Designing a minibinder against ThiS

The target is the thiamine biosynthesis protein ThiS from Saccharospirillaceae.

Target sequence: MVTVSFTENLQKHLRCDAVTVKPGTLDEVLAQVFEDYPSLAGYVLDDQGELRKHVMLAIDQQLVQGALPRGQRLDQGSRLHIMQALSGG

Starting binder sequence: SREIIKIVKQIINDINNFIPGDKKSARKTFKKVGDKLDEMEKVIKKMKVPKFAQKQLNFMMDIRNDAPPDSDQTLYDLLDILKFLLSQLQ

Predicted starting complex, target first:
């Protein structure tokens, strides 16, 4: 399973909690997260499906900003952390 | 790496000590934090540090540069990012 977590301010704002999802590509992992929290998609992704300016993902220790590596695989035991600055936008 | 950890801890301490709801306190803290982010940038440019630290710094500087200089929410956003960065450096 892949563990998906959020910054405390994001959790409080959207009333979301850490979830576990099936391993897969980043695109497949995010789709599972957005099924649980549909409103989160608009806070994380822009209209082009890329990361919004003040959003950063951590896939274990790999940081992702801007262009989303959709086909990158998250294996069993991987951690995805979603960081967002609410004030910037 | 230890120099970066020291600066990160100092910023976390600054944010933990501001007075929530007080615009003057937030503005003073925002300036202290911004100055220390600039200090961290200088240290990173002169040392070999993990790439994730530089990316996190750039992310925080973008947030600082786009935010009102008296925003409690910006300080809390930065605090969350700094706590994550610290956990990855230790």
């Amino acid at each position: 399973m892949v563990t998906v977590s959020f910054t405390e301010n994001l959790q409080k704002h959207l009333r979301c909690d850490a979830v576990t999802v099936k391993p897969g590509t980043l695109d497949e992992v995010l789709a599972q997260v957005f099924e649980d929290y549909p409103s989160l998609a608009g806070y994380v992704l822009d209209d082009q499906g890329e990361l919004r300016k003040h959003v950063m993902l951590a896939i274990d220790q790999q940081l992702v900003q801007g262009a989303l590596p959709r086909g990158q695989r998250l294996d069993q035991g991987s951690r995805l952390h979603i960081m967002q600055a609410l004030s910037g936008g | 790496s230890r120099e970066i950890i020291k600066i990160v801890k100092q910023i976390i301490n600054d944010i933990n000590n501001f007075i929530p709801g007080d615009k003057k306190s937030a503005r003073k803290t925002f300036k202290k934090v911004g100055d220390k982010l600039d200090e961290m940038e200088k240290v990173i440019k002169k040392m070999k540090v993990p790439k994730f630290a530089q990316k996190q710094l750039n992310f925080m500087m973008d947030i600082r540069n786009d935010a009102p200089p008296d925003s409690d929410q910006t300080l809390y956003d930065l605090l969350d990012i700094l706590k994550f960065l610290l956990s990855q450096l230790q």

All structures and binding outcomes described here are computed predictions, not measurements.

1. How does methionine in place of Gln56 alter the way the binder recognises the target? Predicted recognition improves greatly. On binder helix 3, glutamine rests against target Leu63, while methionine keeps that contact and also reaches target Met83. A flexible, nonpolar side chain probably suits these hydrophobic neighbours, enough to outweigh a lost hydrogen bond from binder Lys55 to the Leu63 backbone. This variant becomes the reference, the best design so far and the basis for the next step.

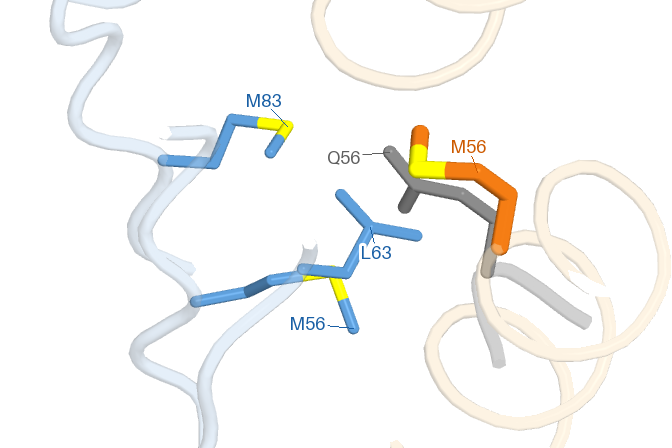
Methionine (orange) in place of binder Gln56 (gray), with target Met56, Leu63 and Met83 in blue. Each close-up shows one of several predicted models, with close polar atoms joined by dashes; the discussion ignores those that don't recur across predictions.

2. Would arginine in place of Lys55 be likely to compromise the binder's hold on the target? Unlikely; the predicted hold stays about the same. Both side chains lie against target Leu63 from helix 3, and arginine adds a hydrogen bond to its backbone. That bond seems to be worth little, and the reference keeps lysine.

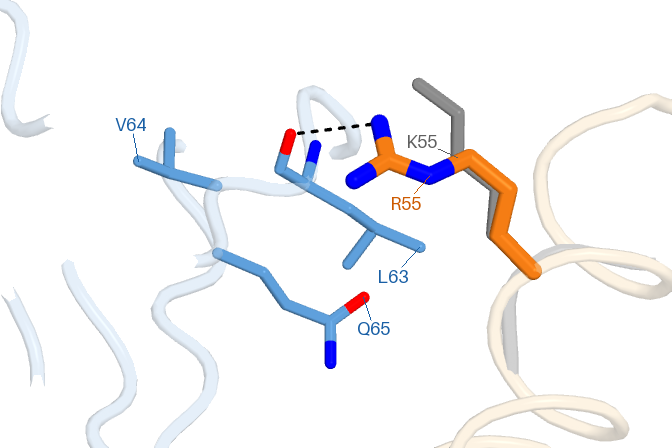
Arginine in place of binder Lys55, with target Leu63, Val64 and Gln65.

3. Is methionine in place of both Lys55 and Gln73 a gain, a loss or neutral for binding? A predicted gain. Position 55 still touches target Leu63, and position 73, on helix 4, still meets target Leu86 and Ser87. The backbone of binder Tyr76 loses its hydrogen bond to target Asn9. Methionine may suit the target's leucines better than polar side chains do, but neither substitution can be credited alone. Both enter the reference.

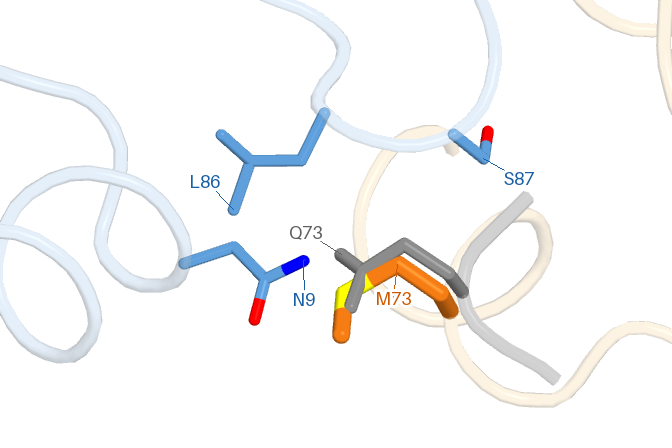
Methionine in place of binder Gln73, with target Asn9, Leu86 and Ser87.

4. Does arginine in place of Lys83 leave the binder's affinity intact? Yes, predicted affinity is essentially unchanged. Lysine on helix 4 only grazes target Glu8, whereas arginine forms a salt bridge with it. The attraction may be offset by the cost of drawing charged groups away from water. The reference stays as it is.

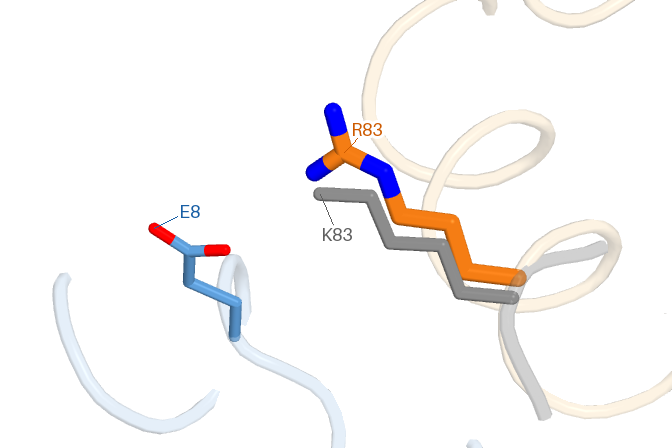
Arginine in place of binder Lys83, with target Glu8.

5. With valine in place of Phe59, does the binder bind more tightly than the reference? No; predicted binding is much weaker. The ring on helix 3 spans target His54, Val55 and Met56, but valine reaches only target Met56. Binder Met56 also parts from target Met83, binder Ile63 from target His54, and binder Asp66 from its salt-bridge partner, target Lys53. New contacts from binder Asp80 to target Asn9 and binder Lys83 to target Glu8 do not compensate. The large ring appears to help seat the helix, and it stays.

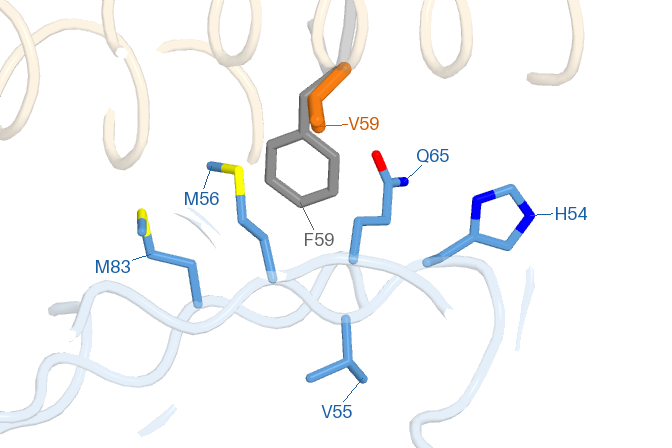
Valine in place of binder Phe59, with target His54, Val55, Met56 and Met83.

6. Suppose leucine goes in place of Asp66 and glutamine in place of Met73: does that hurt binding? Yes, predicted binding suffers badly. Asp66, on helix 3, forms a salt bridge with target Lys53 and a hydrogen bond with target His54. Leucine can supply neither and finds no lasting contact, and binder Ile63 loses His54 too. Gln73 still meets target Leu86 and Ser87, and the backbone bond from binder Tyr76 to target Asn9 returns. Losing aspartate is the likelier cause, though the pairing prevents certainty. Neither substitution is kept.

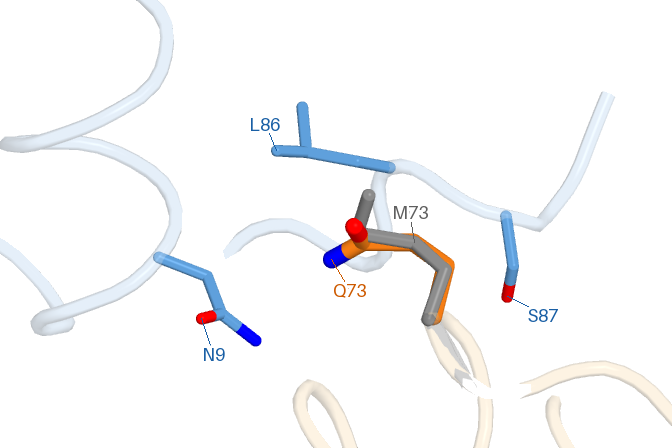
Glutamine in place of binder Met73, with target Asn9, Leu86 and Ser87.

7. How do tryptophan in place of Tyr76 and isoleucine in place of Phe84 alter recognition of the target? Predicted recognition worsens sharply. Both sit on helix 4, where tryptophan, like tyrosine, merely brushes target Asn9. Phe84 covers target Ala58, His81 and Met83, whereas isoleucine retains only Met83. Binder Phe52 also loses target Gln61, and binder Met56 loses target Met83. This suggests that a smaller, branched side chain cannot fill the space of the Phe84 ring. The reference stands.

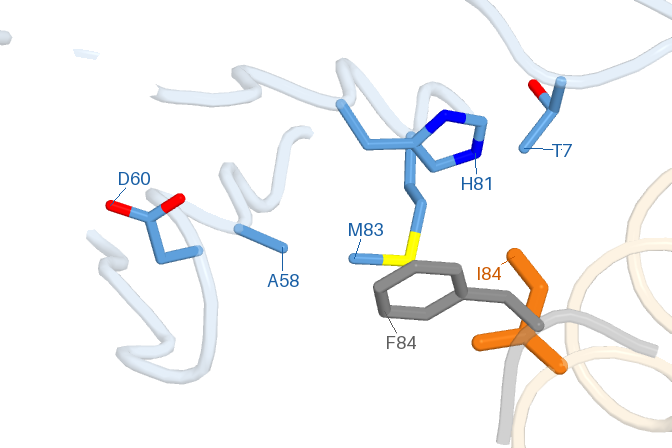
Isoleucine in place of binder Phe84, with target Ala58, His81 and Met83.

8. Would phenylalanine in place of Tyr76 be likely to loosen the binder's hold? Unlikely; the hold is expected to stay much the same. Either ring makes only glancing contact with target Asn9, so the tyrosine hydroxyl probably contributes little. The substitution is not carried forward.

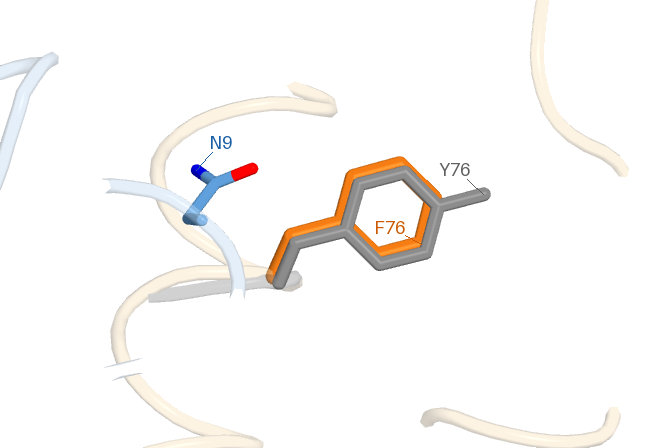
Phenylalanine in place of binder Tyr76, with target Asn9.

9. Does lysine in place of Gln88 count as a gain, a loss or neutral for binding? Neutral, by prediction. Near the end of helix 4, glutamine hydrogen-bonds to target Gln61, while lysine gives this up and scarcely reaches target Asp60. The hydrogen bond seems dispensable, and no salt bridge replaces it. The reference keeps Gln88.

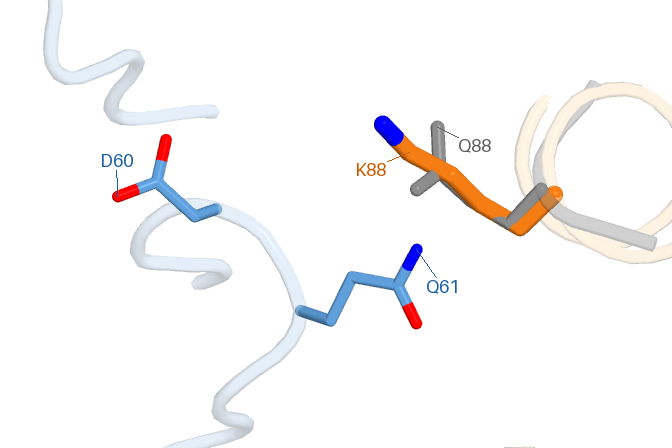
Lysine in place of binder Gln88, with target Asp60 and Gln61.

10. Do tyrosine in place of Phe52 and leucine in place of Phe59 leave affinity intact? No, computed affinity drops steeply. On helix 3, position 52 keeps target Leu63 but loses Gln61, and position 59 keeps target His54 and Met56 but loses Val55. Given step 5, the missing ring at 59 is a plausible cause, although this pair does not isolate it. Both substitutions are set aside.

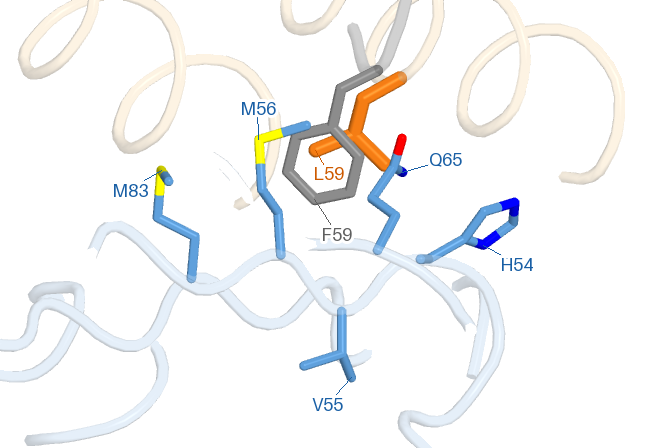
Leucine in place of binder Phe59, with target His54, Val55, Met56 and Met83.

11. With tryptophan in place of Phe52 and leucine in place of Phe84, is binding tighter than in the reference? No; modelled binding is weaker. Tryptophan touches target Leu63 but no longer Gln61. Leucine holds target Met83 but gives up Ala58 and His81, and binder Met56 slips away from Met83. The resemblance to step 7 suggests that hydrophobic character alone is insufficient at 84, though tryptophan may share the blame. Neither is retained.

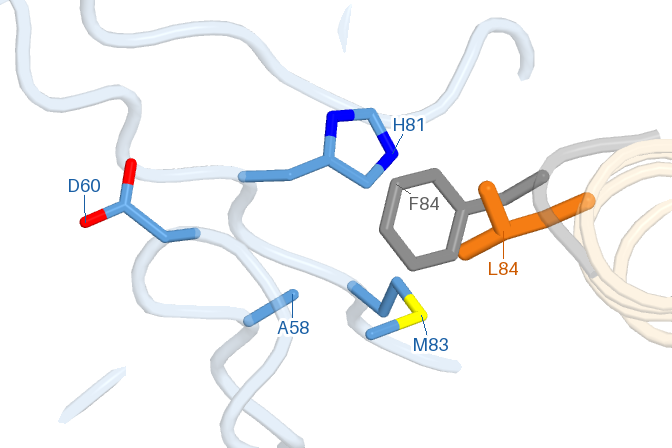
Leucine in place of binder Phe84, with target Ala58, His81 and Met83.

12. Suppose tyrosine goes in place of Phe52 and glutamate in place of Tyr76: does that hurt binding? No, it is predicted to help. Tyr52 lies against target Gln61 and Leu63 as phenylalanine does, and Glu76 only skims target Asn9, as tyrosine does. The contacts do not explain the gain or show which substitution supplies it. Both join the reference.

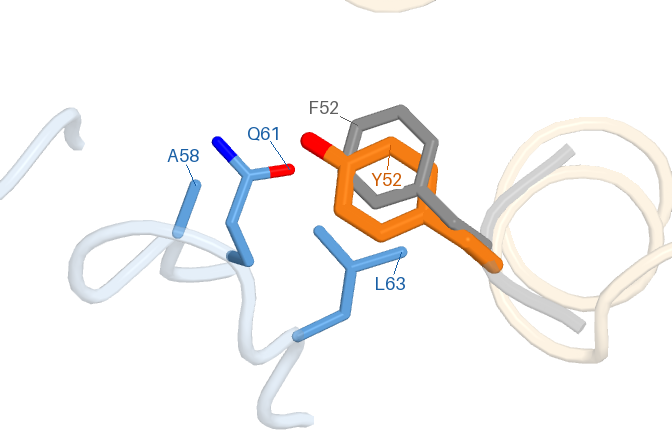
Tyrosine in place of binder Phe52, with target Ala58, Gln61 and Leu63.

13. How do serine in place of Ile63 and glutamate in place of Asp77 change recognition? Predicted recognition worsens. On helix 3, serine trades isoleucine's packing against target His54 and Ala85 for a hydrogen bond to His54. On helix 4, glutamate keeps aspartate's contacts with target Ala85, Leu86 and Ser87 but loses the hydrogen bond to target Asn9, which gains bonds to binder Asp80 and the Glu76 backbone. Binder Phe59 leaves target Met83, and binder Met73 leaves target Leu86 and Ser87. Less bulk at 63, a longer acid at 77, or both may disturb the fit. The reference is unchanged.

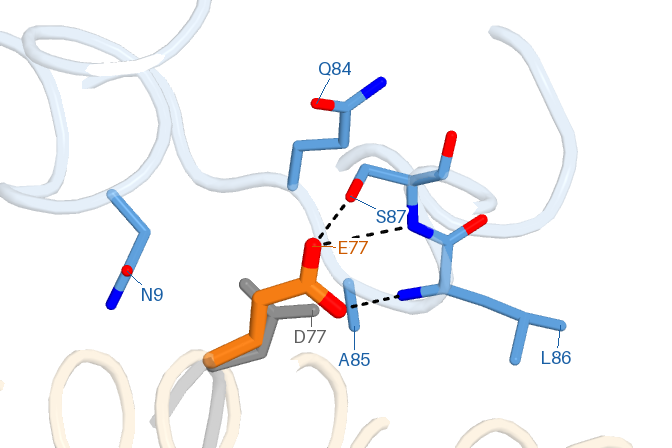
Glutamate in place of binder Asp77, with target Asn9, Ala85, Leu86 and Ser87.

14. Would leucine in place of Phe59 and glutamate in place of Asp80 be likely to compromise the hold? Yes, the predicted hold weakens greatly. Leucine misses target Val55 and Met83, both of which the ring touches in the reference. On helix 4, glutamate stays against target Thr7 and the similarly charged Glu8 but loses the hydrogen bond to the target's Asn9 backbone. Binder Tyr52 and Gln88 both lose target Gln61, and binder Met56 loses target Met83. Removing the ring could account for much of this, leaving the effect of Glu80 uncertain. Neither substitution is adopted.

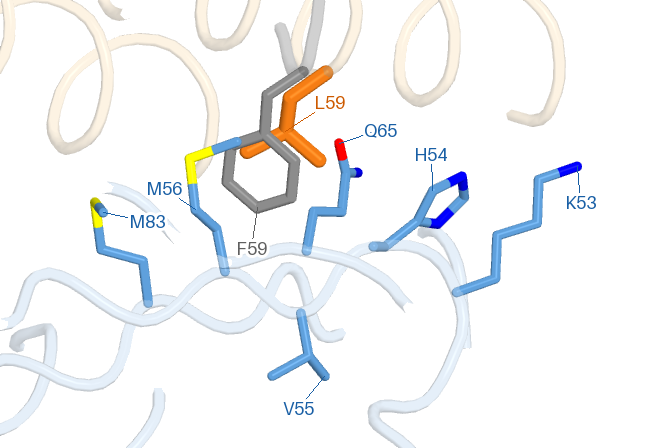
Leucine in place of binder Phe59, with target Lys53, His54, Val55, Met56 and Met83.

15. Is phenylalanine in place of Tyr52, together with isoleucine in place of Asp66, a gain, a loss or neutral? A large predicted loss. Position 52 keeps target Gln61 and Leu63. Isoleucine still touches target His54 but lacks the hydrogen bond to it and the salt bridge with target Lys53. Binder Phe59 loses target Met83, and binder Ile63 loses His54. As in step 6, a nonpolar residue at 66 seems poorly matched to these polar partners, though the change at 52 may contribute. The reference stays.

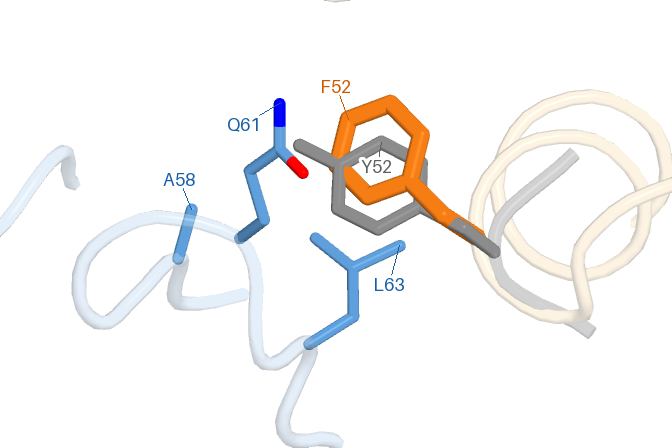
Phenylalanine in place of binder Tyr52, with target Ala58, Gln61 and Leu63.

16. Do glutamine in place of Phe59 and isoleucine in place of Thr74 leave affinity intact? No, predicted affinity falls sharply. The variant cannot be placed reliably on the target, so its contacts are unknown. In the reference, Phe59 rests on target His54, Val55, Met56 and Met83, and Thr74 on helix 4 hydrogen-bonds to target Ser87. Glutamine is probably a poor match for that largely nonpolar patch, and isoleucine has no hydroxyl to offer. Neither is kept.

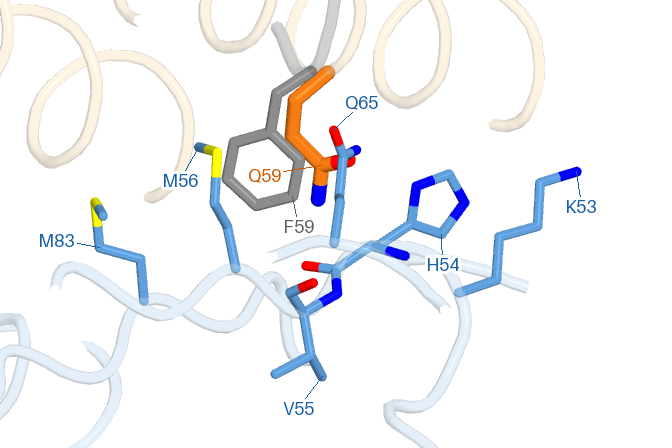
Glutamine in place of binder Phe59, with target His54, Val55, Met56 and Met83.

The best design overall is the reference from step 12, which is predicted to bind far better than the start. It carries the substituted residues Tyr52, Met55, Met56, Met73 and Glu76.

Final binder sequence: SREIIKIVKQIINDINNFIPGDKKSARKTFKKVGDKLDEMEKVIKKMKVPKYAQMMLNFMMDIRNDAPPDSDMTLEDLLDILKFLLSQLQ

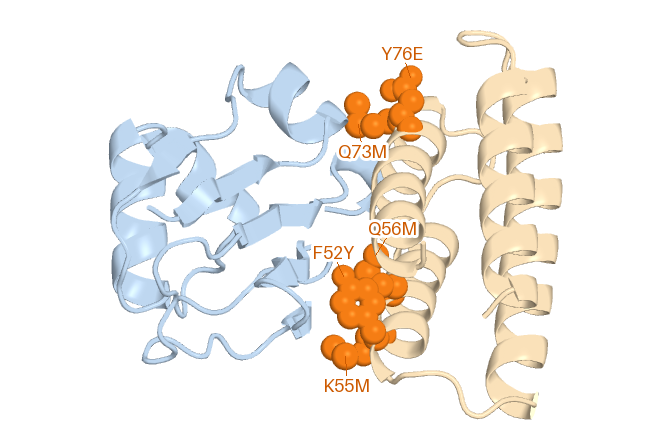
The whole final complex, with the target pale blue, the binder pale orange and the side chains that differ from the start as orange spheres.

For this target, the predictions favor a hydrophobic centre on binder helices 3 and 4. This means phenylalanine at 59 against target His54, Val55, Met56 and Met83, phenylalanine at 84 against target Ala58, His81 and Met83, and methionine at 56 between target Leu63 and Met83. Single substitutions support the choices at 56 and 59, while the case for 84 rests on paired ones. Binder Met55 with Met73, and Tyr52 with Glu76, are favored as pairs.

Around that centre, the predictions favor keeping short acidic side chains: Asp66 for target Lys53 and His54, Asp77 for target Asn9, Leu86 and Ser87, and Asp80 for the backbone of target Glu8 and Asn9. They also favor keeping binder Ile63 against target His54 and Ala85, although all of this evidence comes from paired substitutions. They disfavor smaller, nonaromatic residues at 59 or 84 and nonpolar ones at 66, and they show little benefit from the extra polar contacts that arginine makes at 55 or 83.